Designing a minibinder against a Desulfobacterales fibronectin type-III domain

An isoleucine near the end of a strand offered a hydrophobic foothold among the many charged side chains of this site. The target was a fibronectin type-III domain-containing protein from unclassified Desulfobacterales, possibly just one domain of it, and the binder was a 65-residue helical miniprotein. All structures and outcomes here came from a structural model and remain unverified predictions.

Target sequence: MNLPRIDLIICLGFLIFFPQCGKKAPPAAPEATVPPAVKDLKAETIGDKVLLTWSVLNKGNTLFDGLEHFGVYKSESHISAEICPGCPIPFEHYLDIKLDDPKPARVEGDRIVFPDNIKADHRYAYKVVVYHKSGGVSKDSNIVEFAVGSDQGASAQ

Starting binder: NRREEIREKIRMLRYFLRFPEDEYYEYKNEGDGYYKDPETEATIIRNMREALEKLAAAEAELAAA

The predicted pose of the binder on its target:
Amino acid sequence: MNLPRIDLIICLGFLIFFPQCGKKAPPAAPEATVPPAVKDLKAETIGDKVLLTWSVLNKGNTLFDGLEHFGVYKSESHISAEICPGCPIPFEHYLDIKLDDPKPARVEGDRIVFPDNIKADHRYAYKVVVYHKSGGVSKDSNIVEFAVGSDQGASAQ
Amino acid sequence: NRREEIREKIRMLRYFLRFPEDEYYEYKNEGDGYYKDPETEATIIRNMREALEKLAAAEAELAAA
Repeated sequence: MNLPRIDLIICLGFLIFFPQCGKKAPPAAPEATVPPAVKDLKAETIGDKVLLTWSVLNKGNTLFDGLEHFGVYKSESHISAEICPGCPIPFEHYLDIKLDDPKPARVEGDRIVFPDNIKADHRYAYKVVVYHKSGGVSKDSNIVEFAVGSDQGASAQ
Repeated sequence: NRREEIREKIRMLRYFLRFPEDEYYEYKNEGDGYYKDPETEATIIRNMREALEKLAAAEAELAAA
């Protein structure tokens, strides 16, 4: 019975320094929102161009909220170059497409439409990655691959 | 789904045709004149012609499907 008041005062002192309301407030830090991957990347070759298209929608045919930009990755190699069947495609970052300034791409309804130059006697591969404003990054899209014959690209010479 | 594939090809060809129009406008209006050679103009026109031919073929295929 020597210190019951001192024990209560110490407990109240700790409550002042560590208020219960303050402890309710510390949420976990917000995680970056991981956007869904592009799954419908398509390519159509026409003359010395390729047209790439993909959707930015999941449901409701609207743009994904918080989307910042797309990263376009490209691989280009001469058709005579050796192919390593088990090797990963040597993608390099090519350019970014921002929705507020998408050139050279266009936003056409629920799709991104991106034209690119292609050369005769080359193989191409493309993939796209989505970047969210929160810093979240999607998985890679499906990969589109194609080769350009001499008659398709000859006009660019 | 054969019909959907043809419709998607038509959509892509129509998207594509918007770009040669802009390219031709820039070619005609570029101030330095270096892009006015006949080969550059012929390339732009050939791309447009090829796209229009593919579009007509795809539209005919859709109508037959």

That isoleucine, the target's I46, lay between the binder's two interface helices. Helix 1 crossed the target's strands, from K42 and R111 toward L51 and R106, while helix 2 ran beside the target's G47–D48 loop. Each round was built on the best design so far and compared with it.

Round 1 made the substitution T43→N in helix 2, where threonine had only grazed the target's D48 and S155. Predicted binding improved, and N43 was carried forward. Asparagine also made only light contact with D48. Its amide can donate a hydrogen bond to a carboxylate, but the contacts at this stage did not explain the gain.

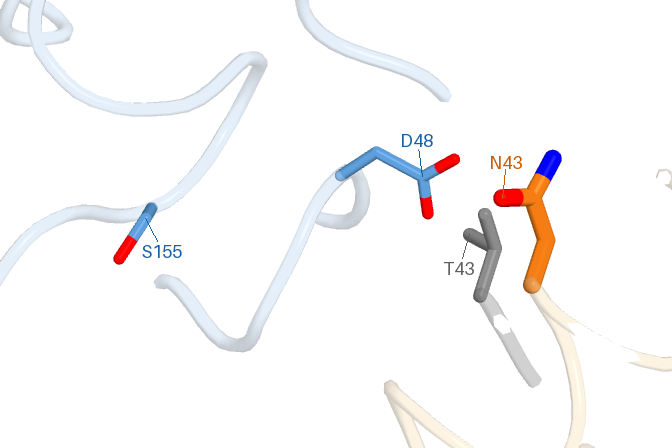
T43→N near the target's D48 and S155, with the old side chain gray, the new one orange and target residues blue. The close-ups each come from a single predicted structure, whose polar contacts are dashed; a bond that most other predictions lack is treated as absent in the text.

Round 2 combined M12→F and R18→P in helix 1. M12 had rested against the target's K42, A43, E44, L51 and T53, while R18 had formed a salt bridge with the target's E108 and a backbone hydrogen bond to its R106. Predicted affinity was far lower, and the binder could not be placed reliably. A rigid ring might have fitted poorly, or proline might have disrupted the helix.

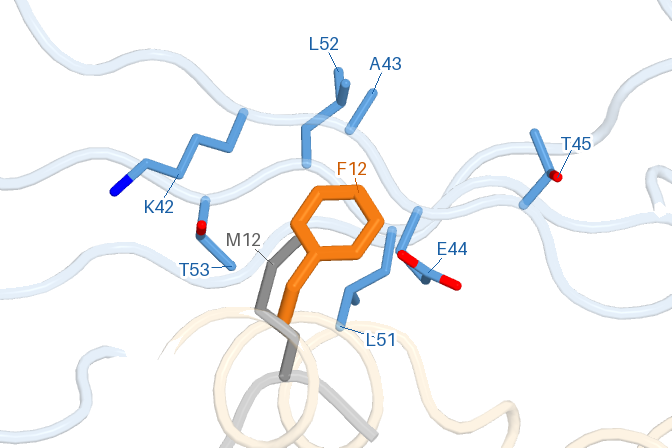
M12→F, laid onto the earlier design's pose, beside target residues including K42, E44, L51 and T53.

Round 3 tried Y15→T in helix 1, replacing a ring that had leaned on the target's E108 and V113. Predicted binding was reduced. Threonine reached both partners, but the binder's K9 and M12 lost their packing against the target's E44, and M12 also left A43. The branched side chain may have shifted how the helix sat.

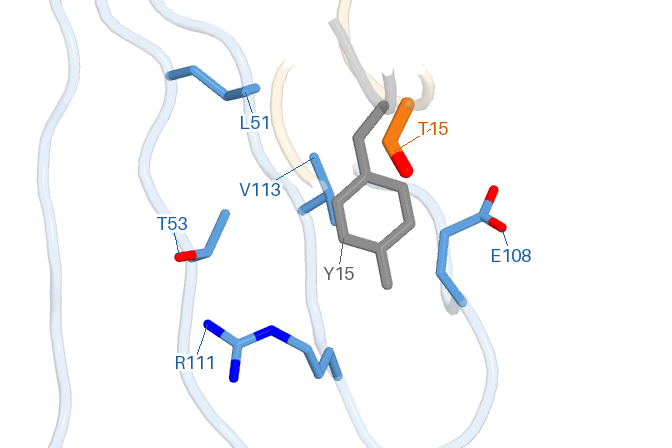
Y15→T with the target's E108, R111 and V113.

Round 4 tested M12→L alone, at the position spanning the target's K42, A43, E44, L51 and T53. The result was lower predicted affinity and an uncertain binding mode. Leucine is also hydrophobic, so this shallow surface probably favored methionine's slender, flexible shape.

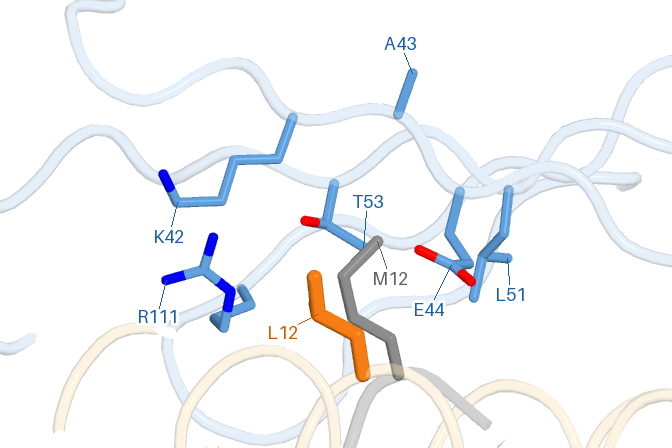
M12→L among the target's K42, A43, E44, L51 and T53.

Round 5 paired R18→V with F19→Y. R18 had bridged to the target's E108, and F19, next to it in helix 1, had covered the target's L51, R106, V113 and P115. Predicted binding was greatly reduced, with no dependable placement. The lost salt bridge or a hydroxyl on a largely nonpolar patch could each have been responsible.

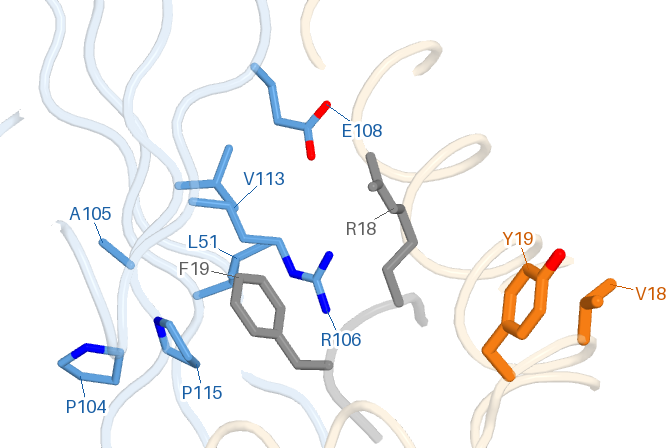
F19→Y and R18→V, laid onto the earlier design's pose, near the target's L51, R106, E108, V113 and P115.

In round 6, F19→L replaced that same ring over the target's L51, R106, V113 and P115. Predicted binding was essentially unchanged, and F19 stayed. Leucine held on to P115 alone, and the binder's F16 and D22 lost their contacts with the target's L51 and R106, respectively. Those losses cost surprisingly little, suggesting that an aromatic ring was not essential here.

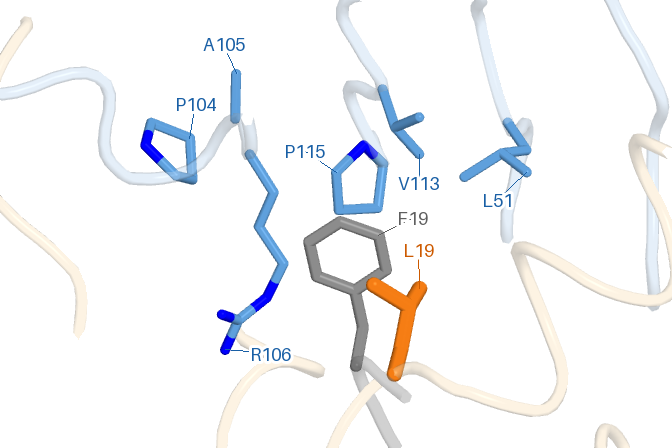
F19→L with the target's L51, R106, V113 and P115.

Round 7 introduced F16→W in helix 1, where phenylalanine had nestled against the target's I46, K49 and L51. Predicted affinity was lower, and the model did not settle on a convincing complex. The larger indole probably fitted poorly between these side chains.

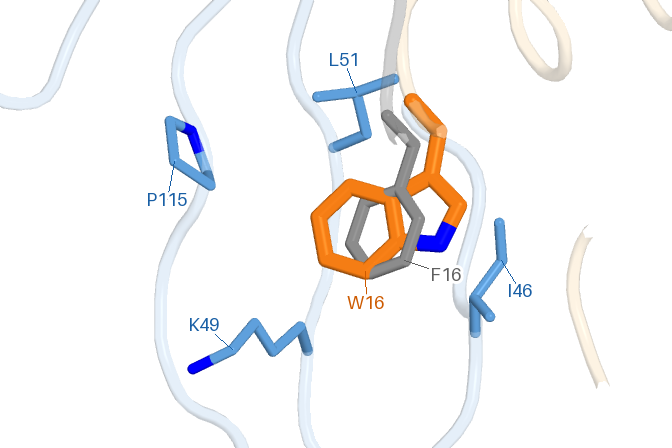
F16→W beside the target's I46, K49, L51 and P115.

Round 8 made L13→M, changing a helix 1 residue that had touched the target's I46. This sharply reduced predicted binding and left the binder's position in doubt. Compact leucine may have supported the packing around I46 better than flexible methionine, the opposite of the preference one residue earlier.

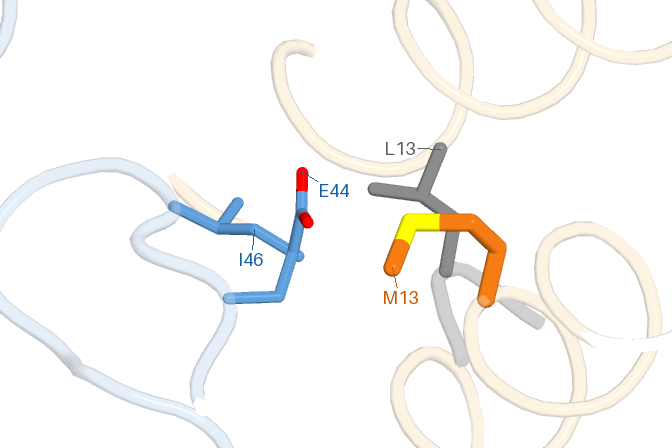
L13→M near the target's E44 and I46.

Round 9 brought K9→I together with D22→A. The binder's K9 had formed a salt bridge with the target's E44, and its D22 another with the target's R106. Predicted affinity was much lower, and no trustworthy complex emerged. Removing charge pairs at both ends of the contact was a plausible cause, though their separate importance remained unknown.

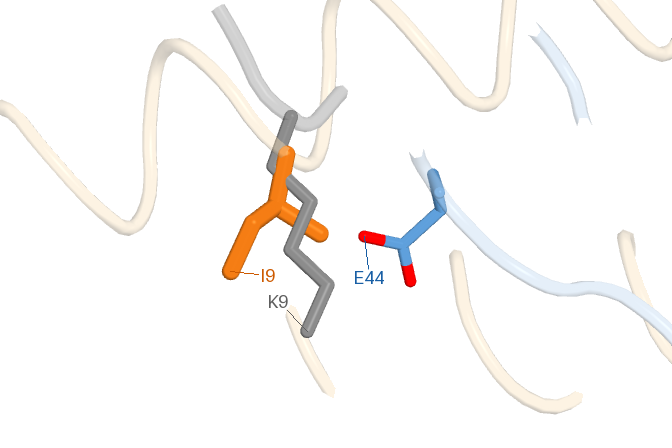
K9→I beside the target's E44.

Round 10 made R46→Q and A51→V in helix 2. The binder's R46 had lacked a consistent partner, and its A51 had just brushed the target's I46. Predicted binding was heavily reduced, with an unresolved binding mode. Such sparse contacts explained little, although valine is bulkier than alanine and less suited to a helix.

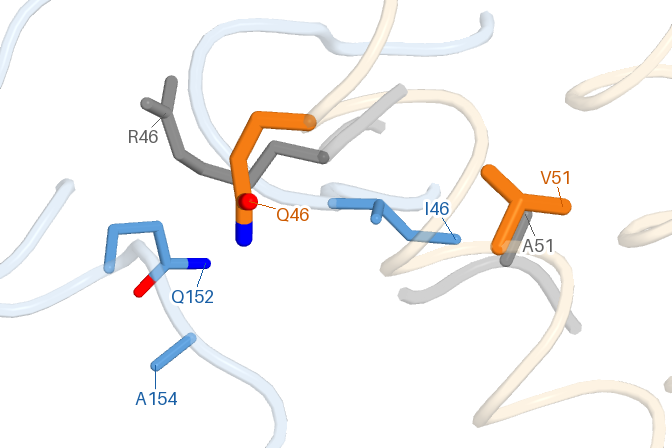
A51→V and R46→Q with the target's I46, Q152 and A154.

Round 11 tested K54→N. This helix 2 lysine had made a salt bridge with the target's E44 and a hydrogen bond to the backbone of its T45. Predicted affinity came out far lower, and the binder had no reliable position. Short, neutral asparagine probably could not replace the reach and charge of lysine at this strand.

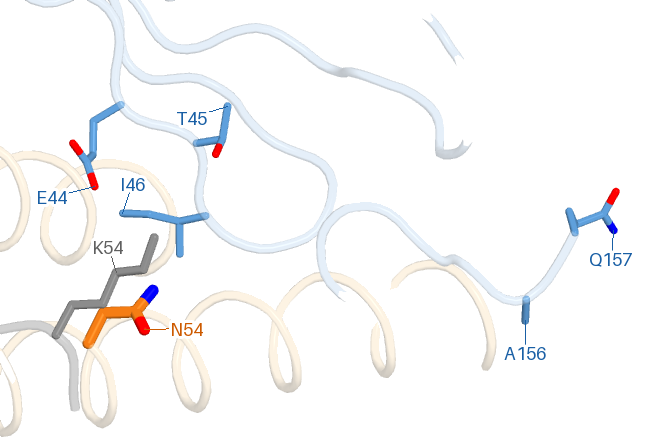
K54→N near the target's E44, T45 and I46.

Round 12 combined E50→P and K54→F. The binder's E50 had lain against the target's I46 and hydrogen-bonded to its G47 backbone, while K54 had engaged the target's E44 and T45. Predicted binding was severely reduced, and the placement was again uncertain. Neither new side chain could make those polar bonds, and proline may also have bent helix 2.

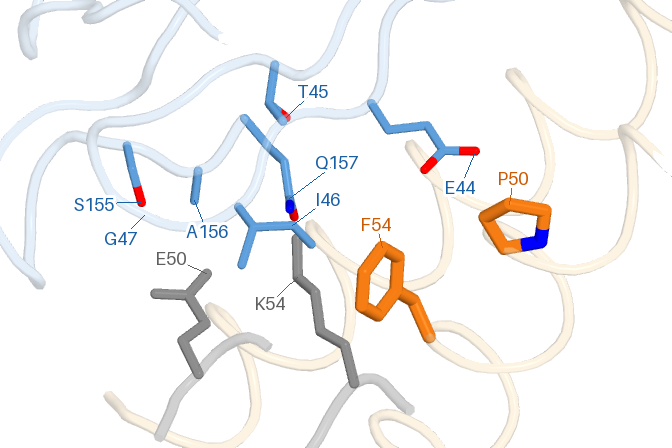
K54→F and E50→P along the target's E44, T45, I46 and G47.

Round 13 tried Y15→S, again replacing the ring on the target's E108 and V113. Predicted affinity was higher, and S15 joined the best design so far. Serine hydrogen-bonded to E108, and the binder's R11 now rested against the target's R111. Threonine also has a hydroxyl but had not made that bond, so serine's lack of branching probably allowed a better geometry.

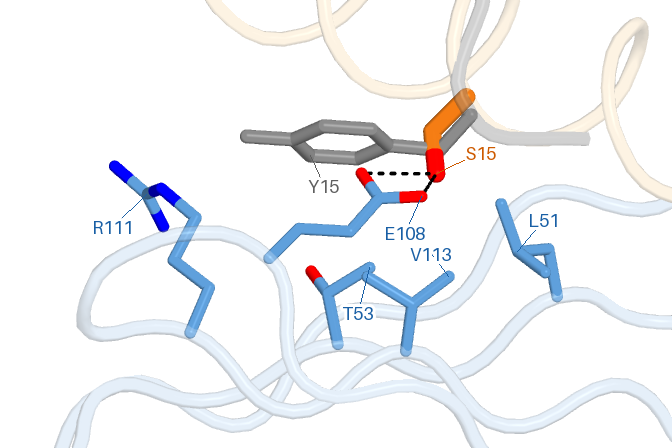
Y15→S with the target's E108, R111 and V113.

Round 14 made F16→Y, adding a hydroxyl to the ring that met the target's I46, K49 and L51. A large reduction in predicted binding followed, without a credible bound arrangement. Like tryptophan, tyrosine added both size and a polar group, which this snug hydrophobic contact apparently did not accommodate.

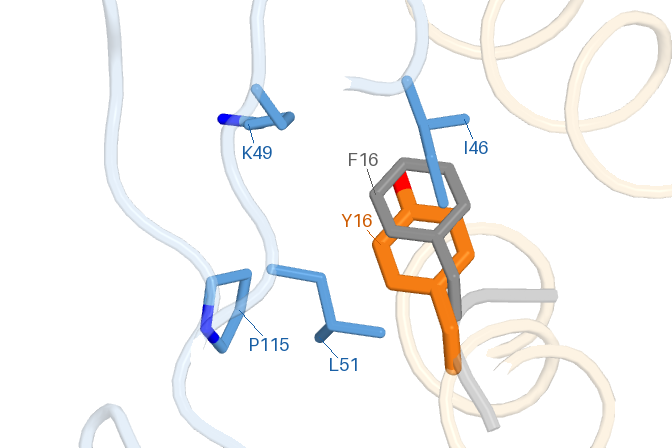
F16→Y beside the target's I46, K49, L51 and P115.

Round 15 paired M12→H with S15→Y. M12 had covered the target's K42, A43, E44, L51 and T53, and S15 had bonded to its E108. Predicted affinity was far lower, and the complex was poorly defined. Restoring tyrosine gave up the earlier gain, but this variant differed from the round 1 design only by histidine, again suggesting that position 12 favored a flexible, nonpolar chain.

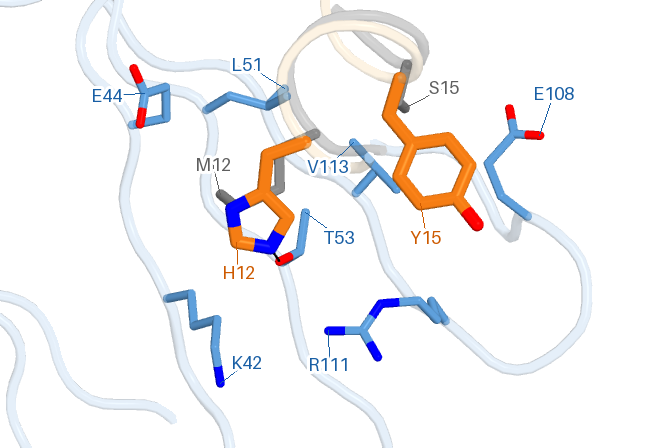
M12→H and S15→Y with target residues including K42, E44, L51, E108 and V113.

Round 16 made E41→K and E53→R in helix 2, where neither glutamate had maintained contact with the target. Predicted binding improved, and both substitutions were kept. The new residues also lacked regular partners. Elsewhere, the binder's E23 gained a salt bridge with the target's K49, while its E50 lost the hydrogen bond to the target's G47. The added positive charge may have acted indirectly, but neither substitution could be credited alone.

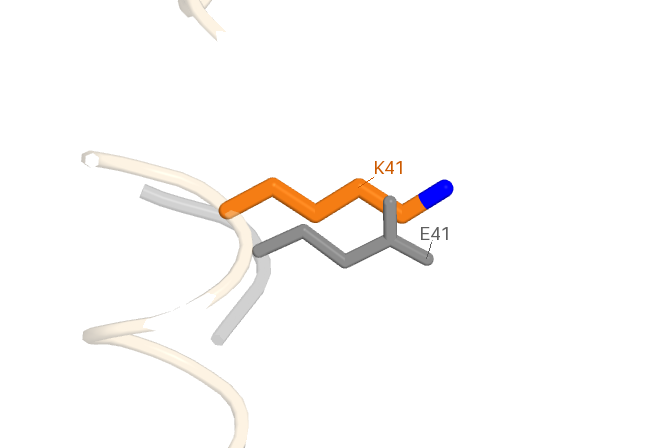
E41→K on the binder, with no target residue close enough to be drawn.

Round 17 tested F16→G, removing the side chain that had met the target's I46, K49 and L51. Predicted affinity was much lower. Glycine scarcely reached I46 and L51, the binder's M12 lost the target's L51, and its K9 lost the bridge to the target's E44. Fresh contacts elsewhere did not compensate, probably because glycine left a gap and loosened the helix.

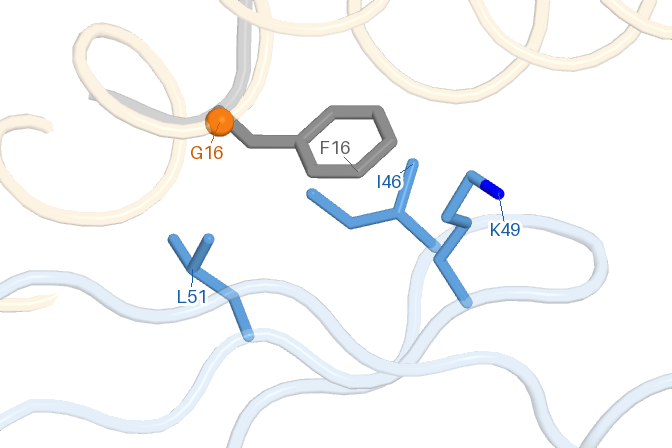
F16→G with the target's I46, K49 and L51.

Round 18 combined F16→M and R18→D, changing the ring on the target's I46, K49 and L51 and the arginine paired with its E108. Predicted binding was greatly reduced. Methionine kept the ring's partners and added the target's E44, and the binder's N47, A51 and K54 closed onto I46. Aspartate retained the backbone bond to the target's R106 but lost the E108 bridge. Repulsion between the two acids was a possible cause, though it was not isolated.

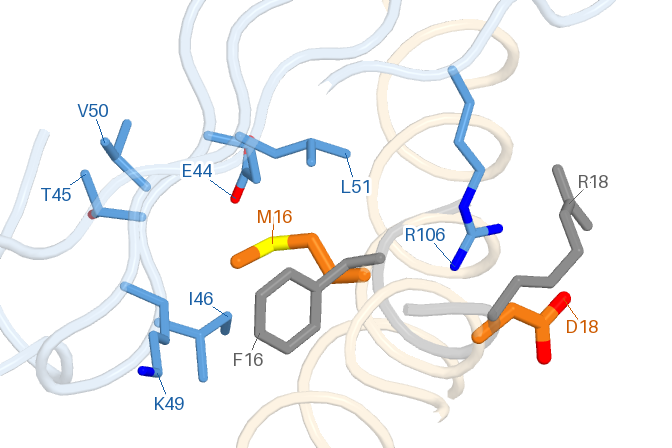
F16→M and R18→D with target residues including E44, I46, K49, L51 and R106.

Round 19 paired F16→M with P20→L. F16 had contacted the target's I46, K49 and L51, whereas the binder's P20 had no lasting partner. Predicted affinity was higher, and both were retained. Methionine added the target's V50 to those contacts, and leucine lightly touched K49. The binder's N47 and A51 settled against I46 and its E50 regained the G47 bond, although K9's bridge to E44 and N47's bond to the D48 backbone disappeared. The contrast with round 18 could have reflected keeping R18, replacing proline, or both.

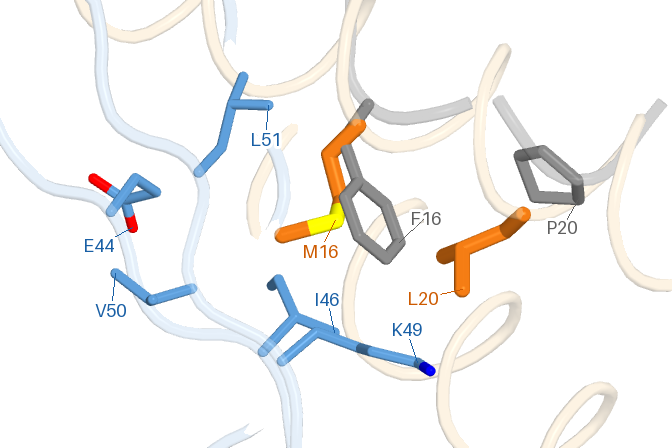
F16→M and P20→L beside the target's E44, I46, K49, V50 and L51.

That design was the best overall, carrying Y15→S, F16→M, P20→L, E41→K, T43→N and E53→R. Its predicted binding was greatly improved over the start, and its interface was modelled with confidence.

Final binder: NRREEIREKIRMLRSMLRFLEDEYYEYKNEGDGYYKDPETKANIIRNMREALRKLAAAEAELAAA

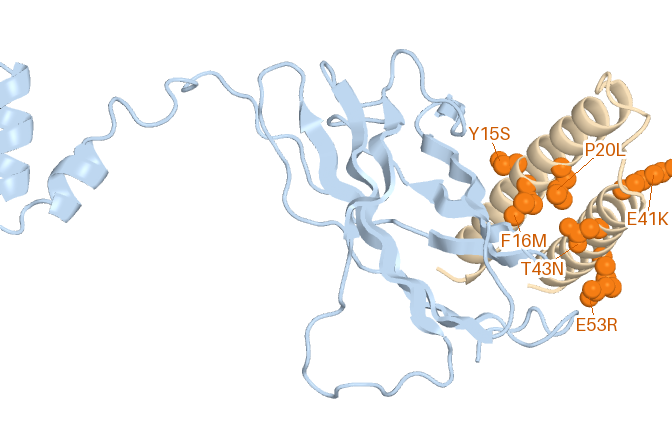
The final complex, with the target pale blue, the binder pale orange and side chains differing from the start as orange spheres.

The predictions favored a closely fitted hydrophobic center around the target's I46 and L51. On the binder, this meant leucine at 13 and phenylalanine or, alongside L20, methionine at 16, with slender methionine at 12 lying across the neighboring strands. Position 19, by the target's P115, accepted phenylalanine or leucine.

Around that center, the predictions favored polar groups with the right reach. The binder's S15 bonded to the target's E108, N43 and N47 to its D48, and K54 to its E44 and T45 backbone. The binder's E8, R18, D22 and E23 paired with the target's R111, E108, R106 and K49, respectively, though none was tested alone. The choices to avoid were branched or ring-shaped replacements at 12, methionine at 13, threonine at 15, glycine or larger aromatics at 16, and loss of the long, positive side chain at 54.